# Fitting a helical minibinder to a Trichuris cystatin

A binding site that mixes oily and polar groups poses a problem of bookkeeping. Covering nonpolar surface is usually favorable, but every polar group stripped of water needs a new partner. The target here, a cystatin domain-containing protein from Trichuris, presents such a mixture across its strands and loops. All structures and outcomes below are computational predictions, judged at the interface, and none is a measurement.

Target sequence: MLRVTALLFAFAFATSNGFLAGGWSPMDPGSEQAKEVAHKSLADRNAKTDSVYHDMLIKIVEATTQVVNGINYELKMYIGQSTCTKKDVKPEEVHSKCKLSDGDSAQKCKVNVYEQPWTNIFEVNEFSCKSATRQEALQA

Starting binder, 75 residues: SQEEDIKLLVANFQQLFMLIFEYKAAGKSDRKAIMEEIKETLKKIDELIKKNPDYPKIEDYKAMFNYFKREVAKL

Modelled complex:
């Protein structure tokens, strides 16, 4: 079962490979927490780029997390152009108000985030992308 | 040692975080067992924090603990 496997995985890494053997654990890419981090990182990126349209999430293909004095996330995810312009929609509203455009292009991105929700800290430390296709993103 | 305790504290926080995901994904019958593991993990975190009151960054871990207690209460 996933619960037993996840506990054995985390416990085995802590005991057999030393406490901080990588320090990172897999998380479900489909989880609400992974999606929330993806949406917030995209809102941050959309606010900082000069494109006319917002980019939005297509799919998270991998997620890992590490607890330190806050929470680190690393996501591998596909993004694409949304139907919303930055003039019409705020970055934090894209995931709820916009749809993915019909184009053939996508980007595959590696994203690193550090957060402390208890102090309202959310820092996007890396958001690097390479060209991909919409078909690649849908098949991942 | 204090260093070993802090490593174990971080491991228990990570376990707690992963257990919350399992709870949210689980069916009703599995949730009771997962919640008991959450409670045991919270208890261990509390014990490790109380054992190490002089650790220089312990207030950061107390704040994180309080946050996760509130998140668990929402489940």
């Amino acid at each position: 079962m996933l619960r037993v496997t996840a506990l054995l995985f985390a416990f085995a890494f802590a005991t057999s490979n030393g406490f901080l053997a990588g320090g990172w654990s897999p998380m479900d890419p489909g989880s609400e927490q992974a999606k929330e981090v993806a949406h917030k990182s995209l809102a941050d990126r959309n606010a900082k780029t000069d494109s006319v349209y917002h980019d939005m999430l297509i799919k998270i293909v991998e997620a890992t997390t590490q607890v330190v004095n806050g929470i680190n996330y690393e996501l591998k995810m596909y993004i694409g152009q949304s139907t919303c312009t930055k003039k019409d929609v705020k970055p934090e509203e894209v995931h709820s108000k916009c749809k993915l455009s019909d184009g053939d292009s996508a980007q595959k991105c590696k994203v690193n985030v550090y957060e402390q929700p208890w102090t309202n800290i959310f820092e996007v430390n890396e958001f690097s992308c390479k060209s991909a296709t919409r078909q690649e993103a849908l098949q991942a | 040692s204090q260093e070993e305790d802090i490593k174990l504290l971080v491991a228990n926080f990570q376990q707690l975080f992963m257990l919350i995901f399992e709870y949210k994904a689980a069916g009703k019958s599995d949730r009771k067992a997962i919640m008991e593991e959450i409670k045991e993990t919270l208890k261990k975190i509390d014990e490790l924090i109380k054992k190490n009151p002089d650790y220089p960054k312990i207030e950061d871990y107390k704040a994180m603990f309080n946050y996760f207690k509130r998140e668990v209460a929402k489940l």

Binder helix 1 lies across the target's S25, M27, T65, V67 and I71. Helix 2 meets target R3, and helix 3 reaches N69, P117 and W118. Each design alters the binder and is compared with its parent, the best design so far.

## 1. Q14L

In helix 1, Q14 hydrogen-bonds to target S25 and the backbone of T65 while resting against V67. With leucine there, the design is less likely to bind, by the model. No reliable pose emerges, plausibly because leucine cannot replace the amide's hydrogen bonds.

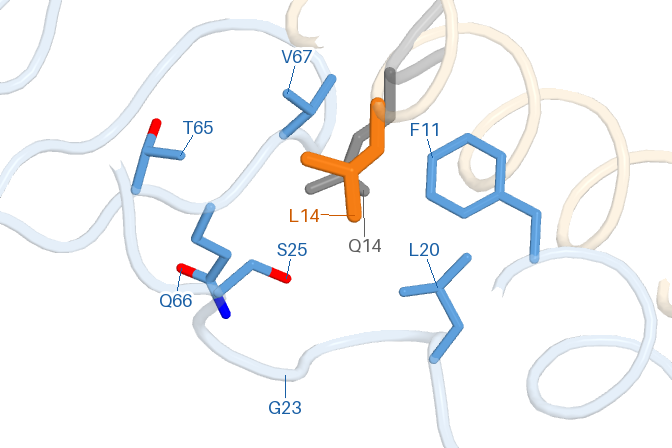
Q14L near target S25, T65 and V67, with the old side chain gray, the new one orange and target residues blue. Throughout, dashed lines are the polar contacts of just the one model drawn; some don't hold up in repeat predictions, and the text doesn't count them.

## 2. A63E

A63, in helix 3, only grazes target W118. Swapping in glutamate leaves the prediction about level, so the parent stays. E63 brushes W118 and T119, and binder K7 now meets target A21. The new charge probably remains mostly in water.

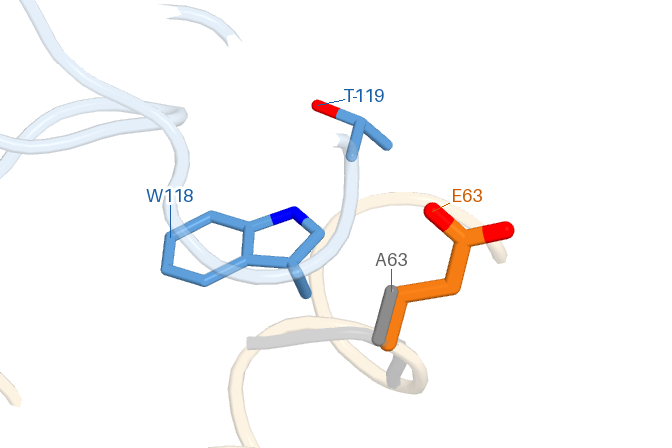
A63E beside target W118 and T119.

## 3. K7G

K7, in helix 1, has no consistent partner on the target. The glycine design is predicted to bind about as well as its parent and is not kept. Glycine makes no lasting contact either, suggesting that this side chain contributes little.

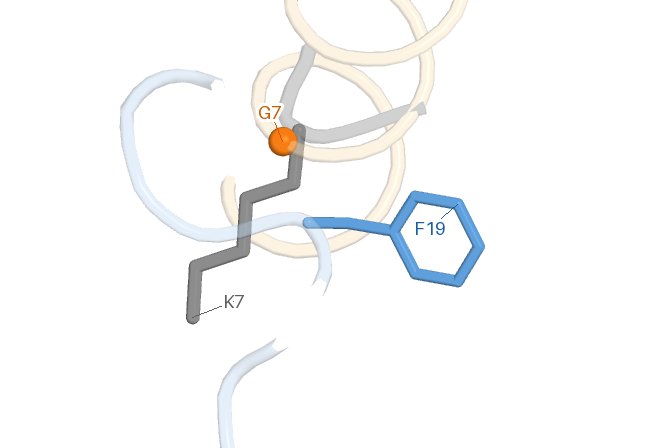
K7G with target F19.

## 4. F17A

The ring of F17, in helix 1, covers target T65, I71 and Y73. Cut back to alanine, the design comes out behind in the prediction. The model cannot place it with confidence; a methyl group is presumably too small to cover this largely nonpolar patch.

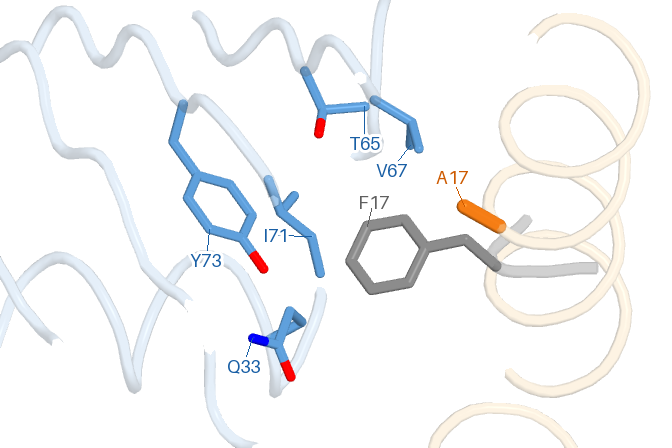
F17A near target T65, V67, I71 and Y73.

## 5. M18D

M18, in helix 1, leans on target M27. The aspartate design is predicted to bind more tightly and becomes the parent. D18 hydrogen-bonds to target S25, while binder Q14 gives up its own bond to S25 and gains one to T65. Binder D60 also meets target N69. A short hydrogen-bond acceptor seems to let the neighboring polar groups pair more favorably.

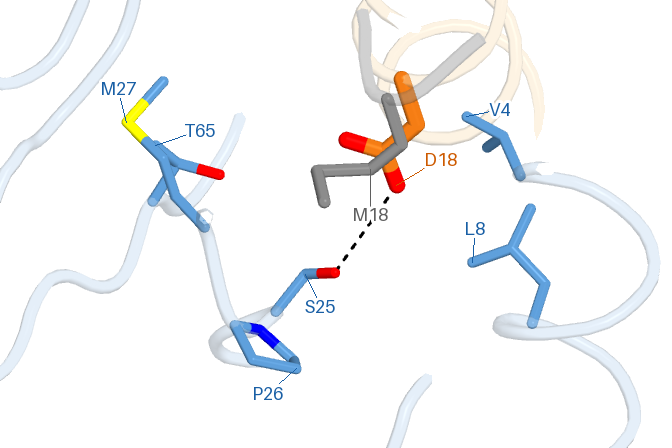
M18D near target S25, M27 and T65.

## 6. A63Y

Tyrosine replaces A63, which makes only glancing contact with target W118. By the model, this design is less likely to bind. Y63 does settle against W118, but the pose shifts and binder M64 loses target N69. Making room for the ring may cost more than its contact returns.

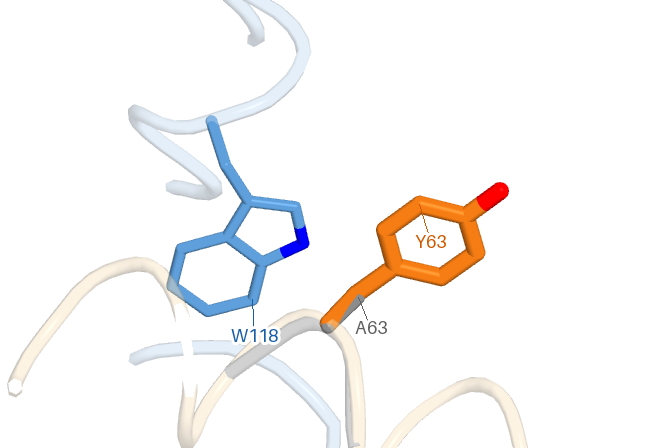
A63Y beside target W118, with the old binder laid onto the new pose.

## 7. D18L

This swap exchanges D18, hydrogen-bonded to target S25, for a leucine of similar shape. Predicted binding is weaker. L18 merely skims S25 and P26. Although binder A63 moves against target W118, Q14 loses its S25 contact and T65 hydrogen bond, and F17 leaves M27. The carboxylate apparently helps position its neighbors.

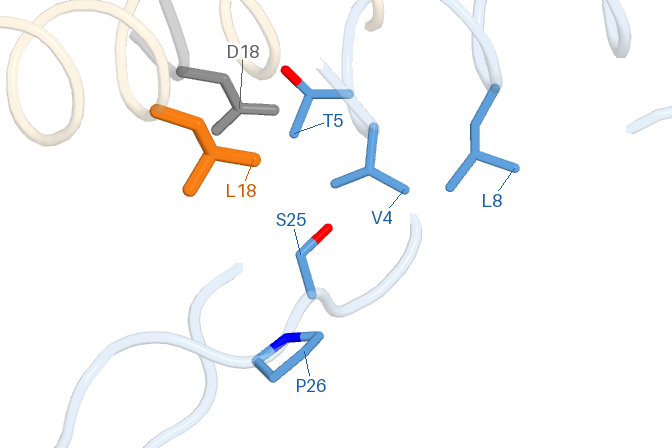
D18L near target S25 and P26.

## 8. V10I

V10, in helix 1, lightly touches target G22 and V67. Isoleucine comes out ahead in the prediction and is carried forward. It touches the same residues just as lightly, so the contacts do not explain the gain.

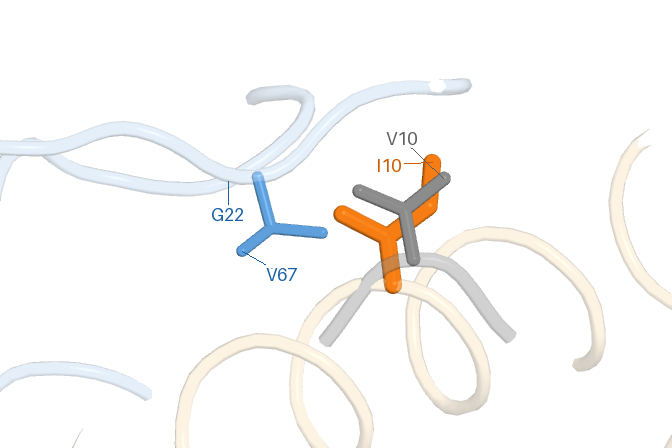
V10I near target G22 and V67.

## 9. F17L and D30E

F17 now lies against target M27, T65, I71 and Y73, whereas D30, in helix 2, has no stable contact. With leucine and glutamate in their places, the design is predicted to bind far more tightly, and both swaps enter the parent.

L17 sits against T65, V67 and I71, and binder F21 now reaches T65. E30 stays clear of the target. A compact, branched side chain may fit this surface better than a ring, but the swaps are not tested separately, so neither can take the credit.

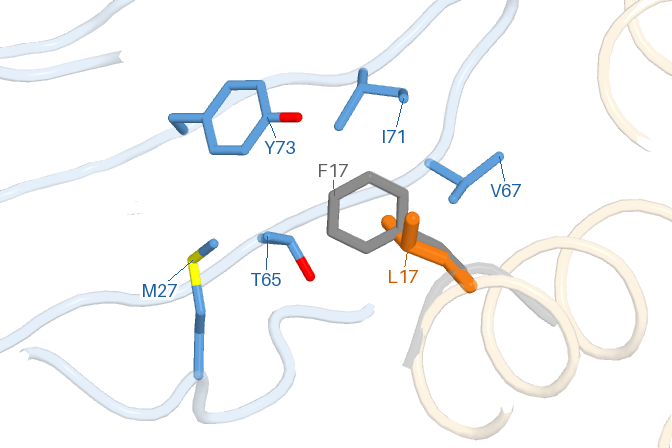
F17L near target M27, T65, V67, I71 and Y73.

## 10. Q14L

Leucine is tried at 14 in the new parent, where Q14 touches target S25 and V67 and hydrogen-bonds to T65 and the V67 backbone. The design falls far behind in the prediction. Again no dependable pose forms, supporting the inference that this position needs hydrogen bonds.

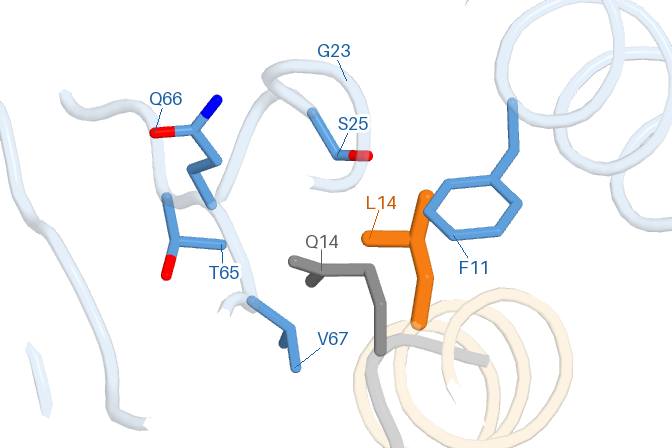
Q14L near target S25, T65, Q66 and V67.

## 11. E37Q and A63W

E37, in helix 2, lies alongside target R3 and forms a salt bridge with it; A63 now rests on target W118. With glutamine and tryptophan substituted, the design is predicted to bind more weakly. Q37 hydrogen-bonds to R3 and W63 contacts W118, but binder L17 loses V67 and F21 loses T65. The missing charge, the added bulk or both could be responsible.

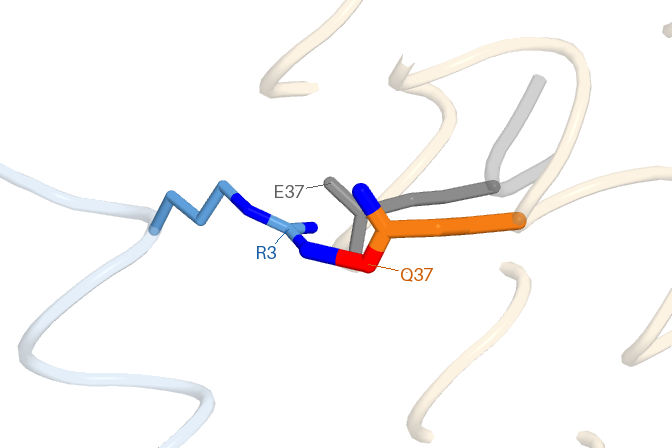
E37Q beside target R3.

## 12. L17Y and E37D

Tyrosine replaces L17, which covers target T65, V67 and I71, and aspartate replaces E37, the partner of target R3. The model rates this design far less likely to bind. Y17 keeps T65 and I71 and hydrogen-bonds to Y73, but misses V67, while binder F21 loses M27 and T65. D37 has no lasting contact. The ring may crowd F21 and aspartate may be too short, though their effects cannot be separated.

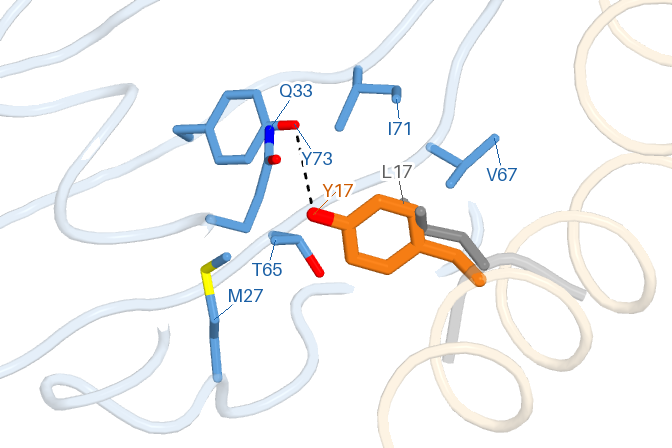
L17Y near target T65, V67, I71 and Y73.

## 13. D18E

Glutamate lengthens D18, the partner of target S25, by one methylene. The result is predicted to bind far more weakly. E18 still hydrogen-bonds to S25, yet the pose moves and binder Q14 loses its S25 contact and T65 bond. Binder I6 picks up target L20, and K7 and I10 meet target A12. Charge alone seems insufficient: the longer reach probably displaces the helix.

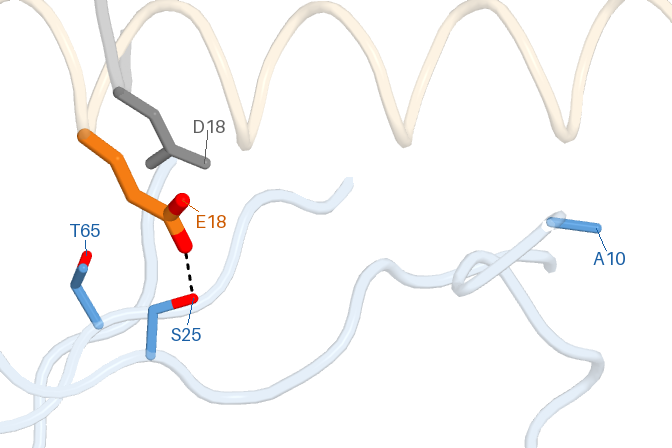
D18E near target S25 and T65.

## 14. D18M

Methionine returns in place of D18 and its hydrogen bond to target S25. This design trails its parent in the prediction. M18 lies against S25 and T65 in a shifted pose, and binder F21 loses T65. Q14 touches target Q66 and reverts to its starting bonds, with S25 and the T65 backbone. Together, the variants suggest that position 18 should be both short and polar.

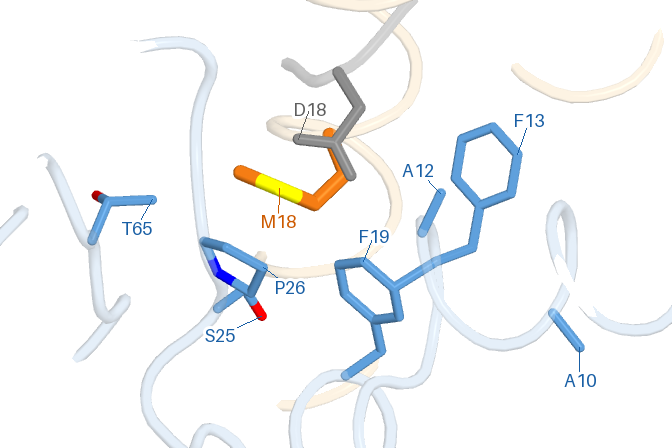
D18M near target S25, P26 and T65.

## 15. A33S

Binder A33, in helix 2, just brushes target R3. Serine leaves predicted binding essentially unchanged, and the parent stands. S33 finds no regular partner, so its hydroxyl probably faces water.

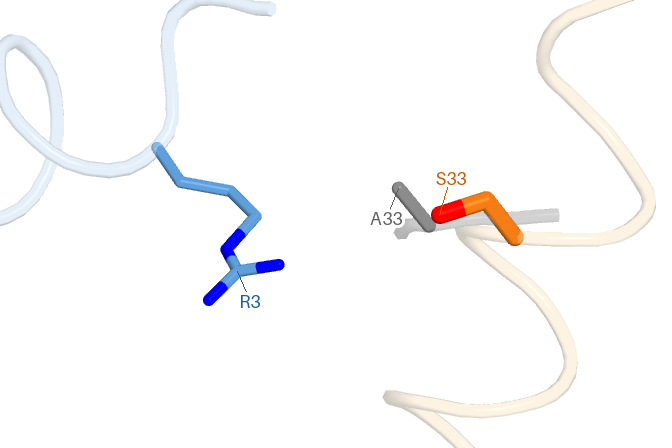
A33S with target R3.

## 16. A33Q

A longer glutamine replaces binder A33 at its faint contact with target R3. The prediction is about even, and the swap is not adopted. The glutamine holds no contact, and binder E37 no longer lies closely against R3, though their salt bridge persists. This position appears peripheral.

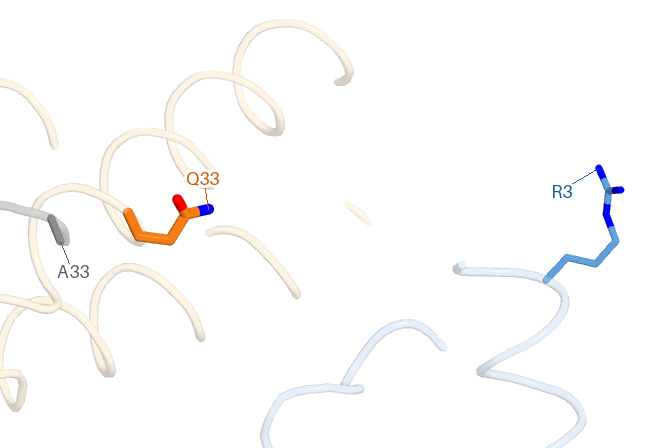
A33Q with target R3.

## 17. F21Q and M64Q

F21, in helix 1, covers target M27, Q33 and T65; M64, in helix 3, fits against V67, N69 and W118. Turning both into glutamine gives a design predicted to bind more weakly. Q21 only grazes target M27, S31 and Q33. Q64 keeps W118 and hydrogen-bonds to the backbone of V68 and G70, and binder D60 bonds to N69. These polar gains apparently fail to repay the lost nonpolar contact, although the cost cannot be assigned to either swap.

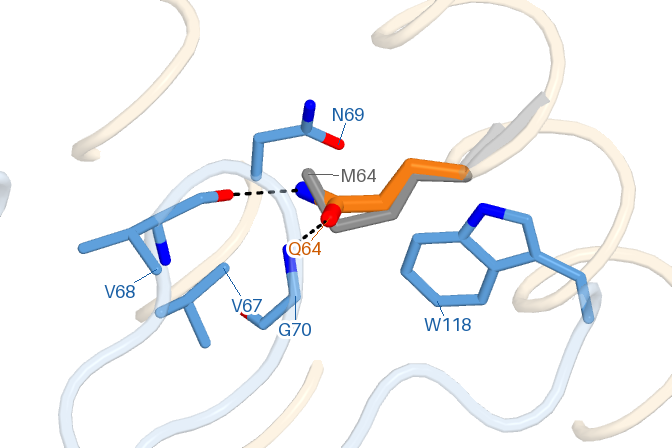
M64Q near target V67, V68, N69, G70 and W118.

## What the target asks of a binder

The best design is design 9, which carries V10I, F17L, M18D and D30E. It has a confidently modelled interface and is predicted to bind far more tightly than the start.

Final sequence: SQEEDIKLLIANFQQLLDLIFEYKAAGKSERKAIMEEIKETLKKIDELIKKNPDYPKIEDYKAMFNYFKREVAKL

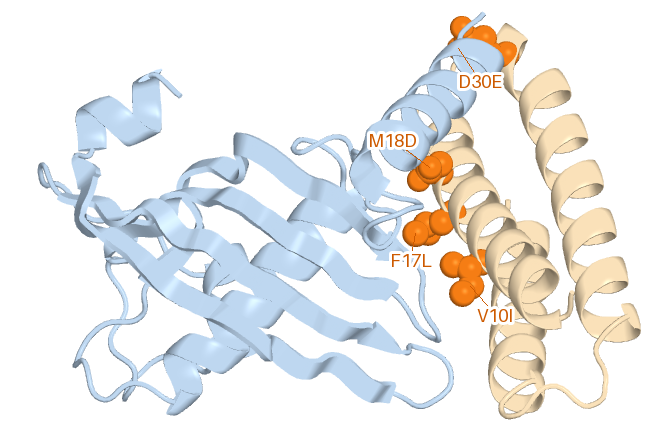
The final complex, with the target pale blue, the binder pale orange and side chains that differ from the start as orange spheres.

The predictions favor a helix 1 that pairs precise hydrogen bonds with nonpolar cover. Binder Q14 bonds to target T65 and the V67 backbone, and the short D18 bonds to S25. Beside them, binder F13, L17 and F21 cover the surface formed by target M27, T65, V67 and I71. Isoleucine is preferred to valine at 10, for reasons that remain unclear.

On the flanks, binder E22 and E37 form salt bridges with target R3, with I34 alongside, while A63, M64 and Y67 gather around target W118. Support for L17, F21, E37 and M64 comes from paired swaps, and F13, E22, I34 and Y67 are never varied. Positions 7 and 33 tolerate the changes tried.

The predictions discourage leucine at 14, alanine at 17, a longer or nonpolar side chain at 18 and, probably, a large ring at 63. An added contact is of little use here if it unsettles those around it.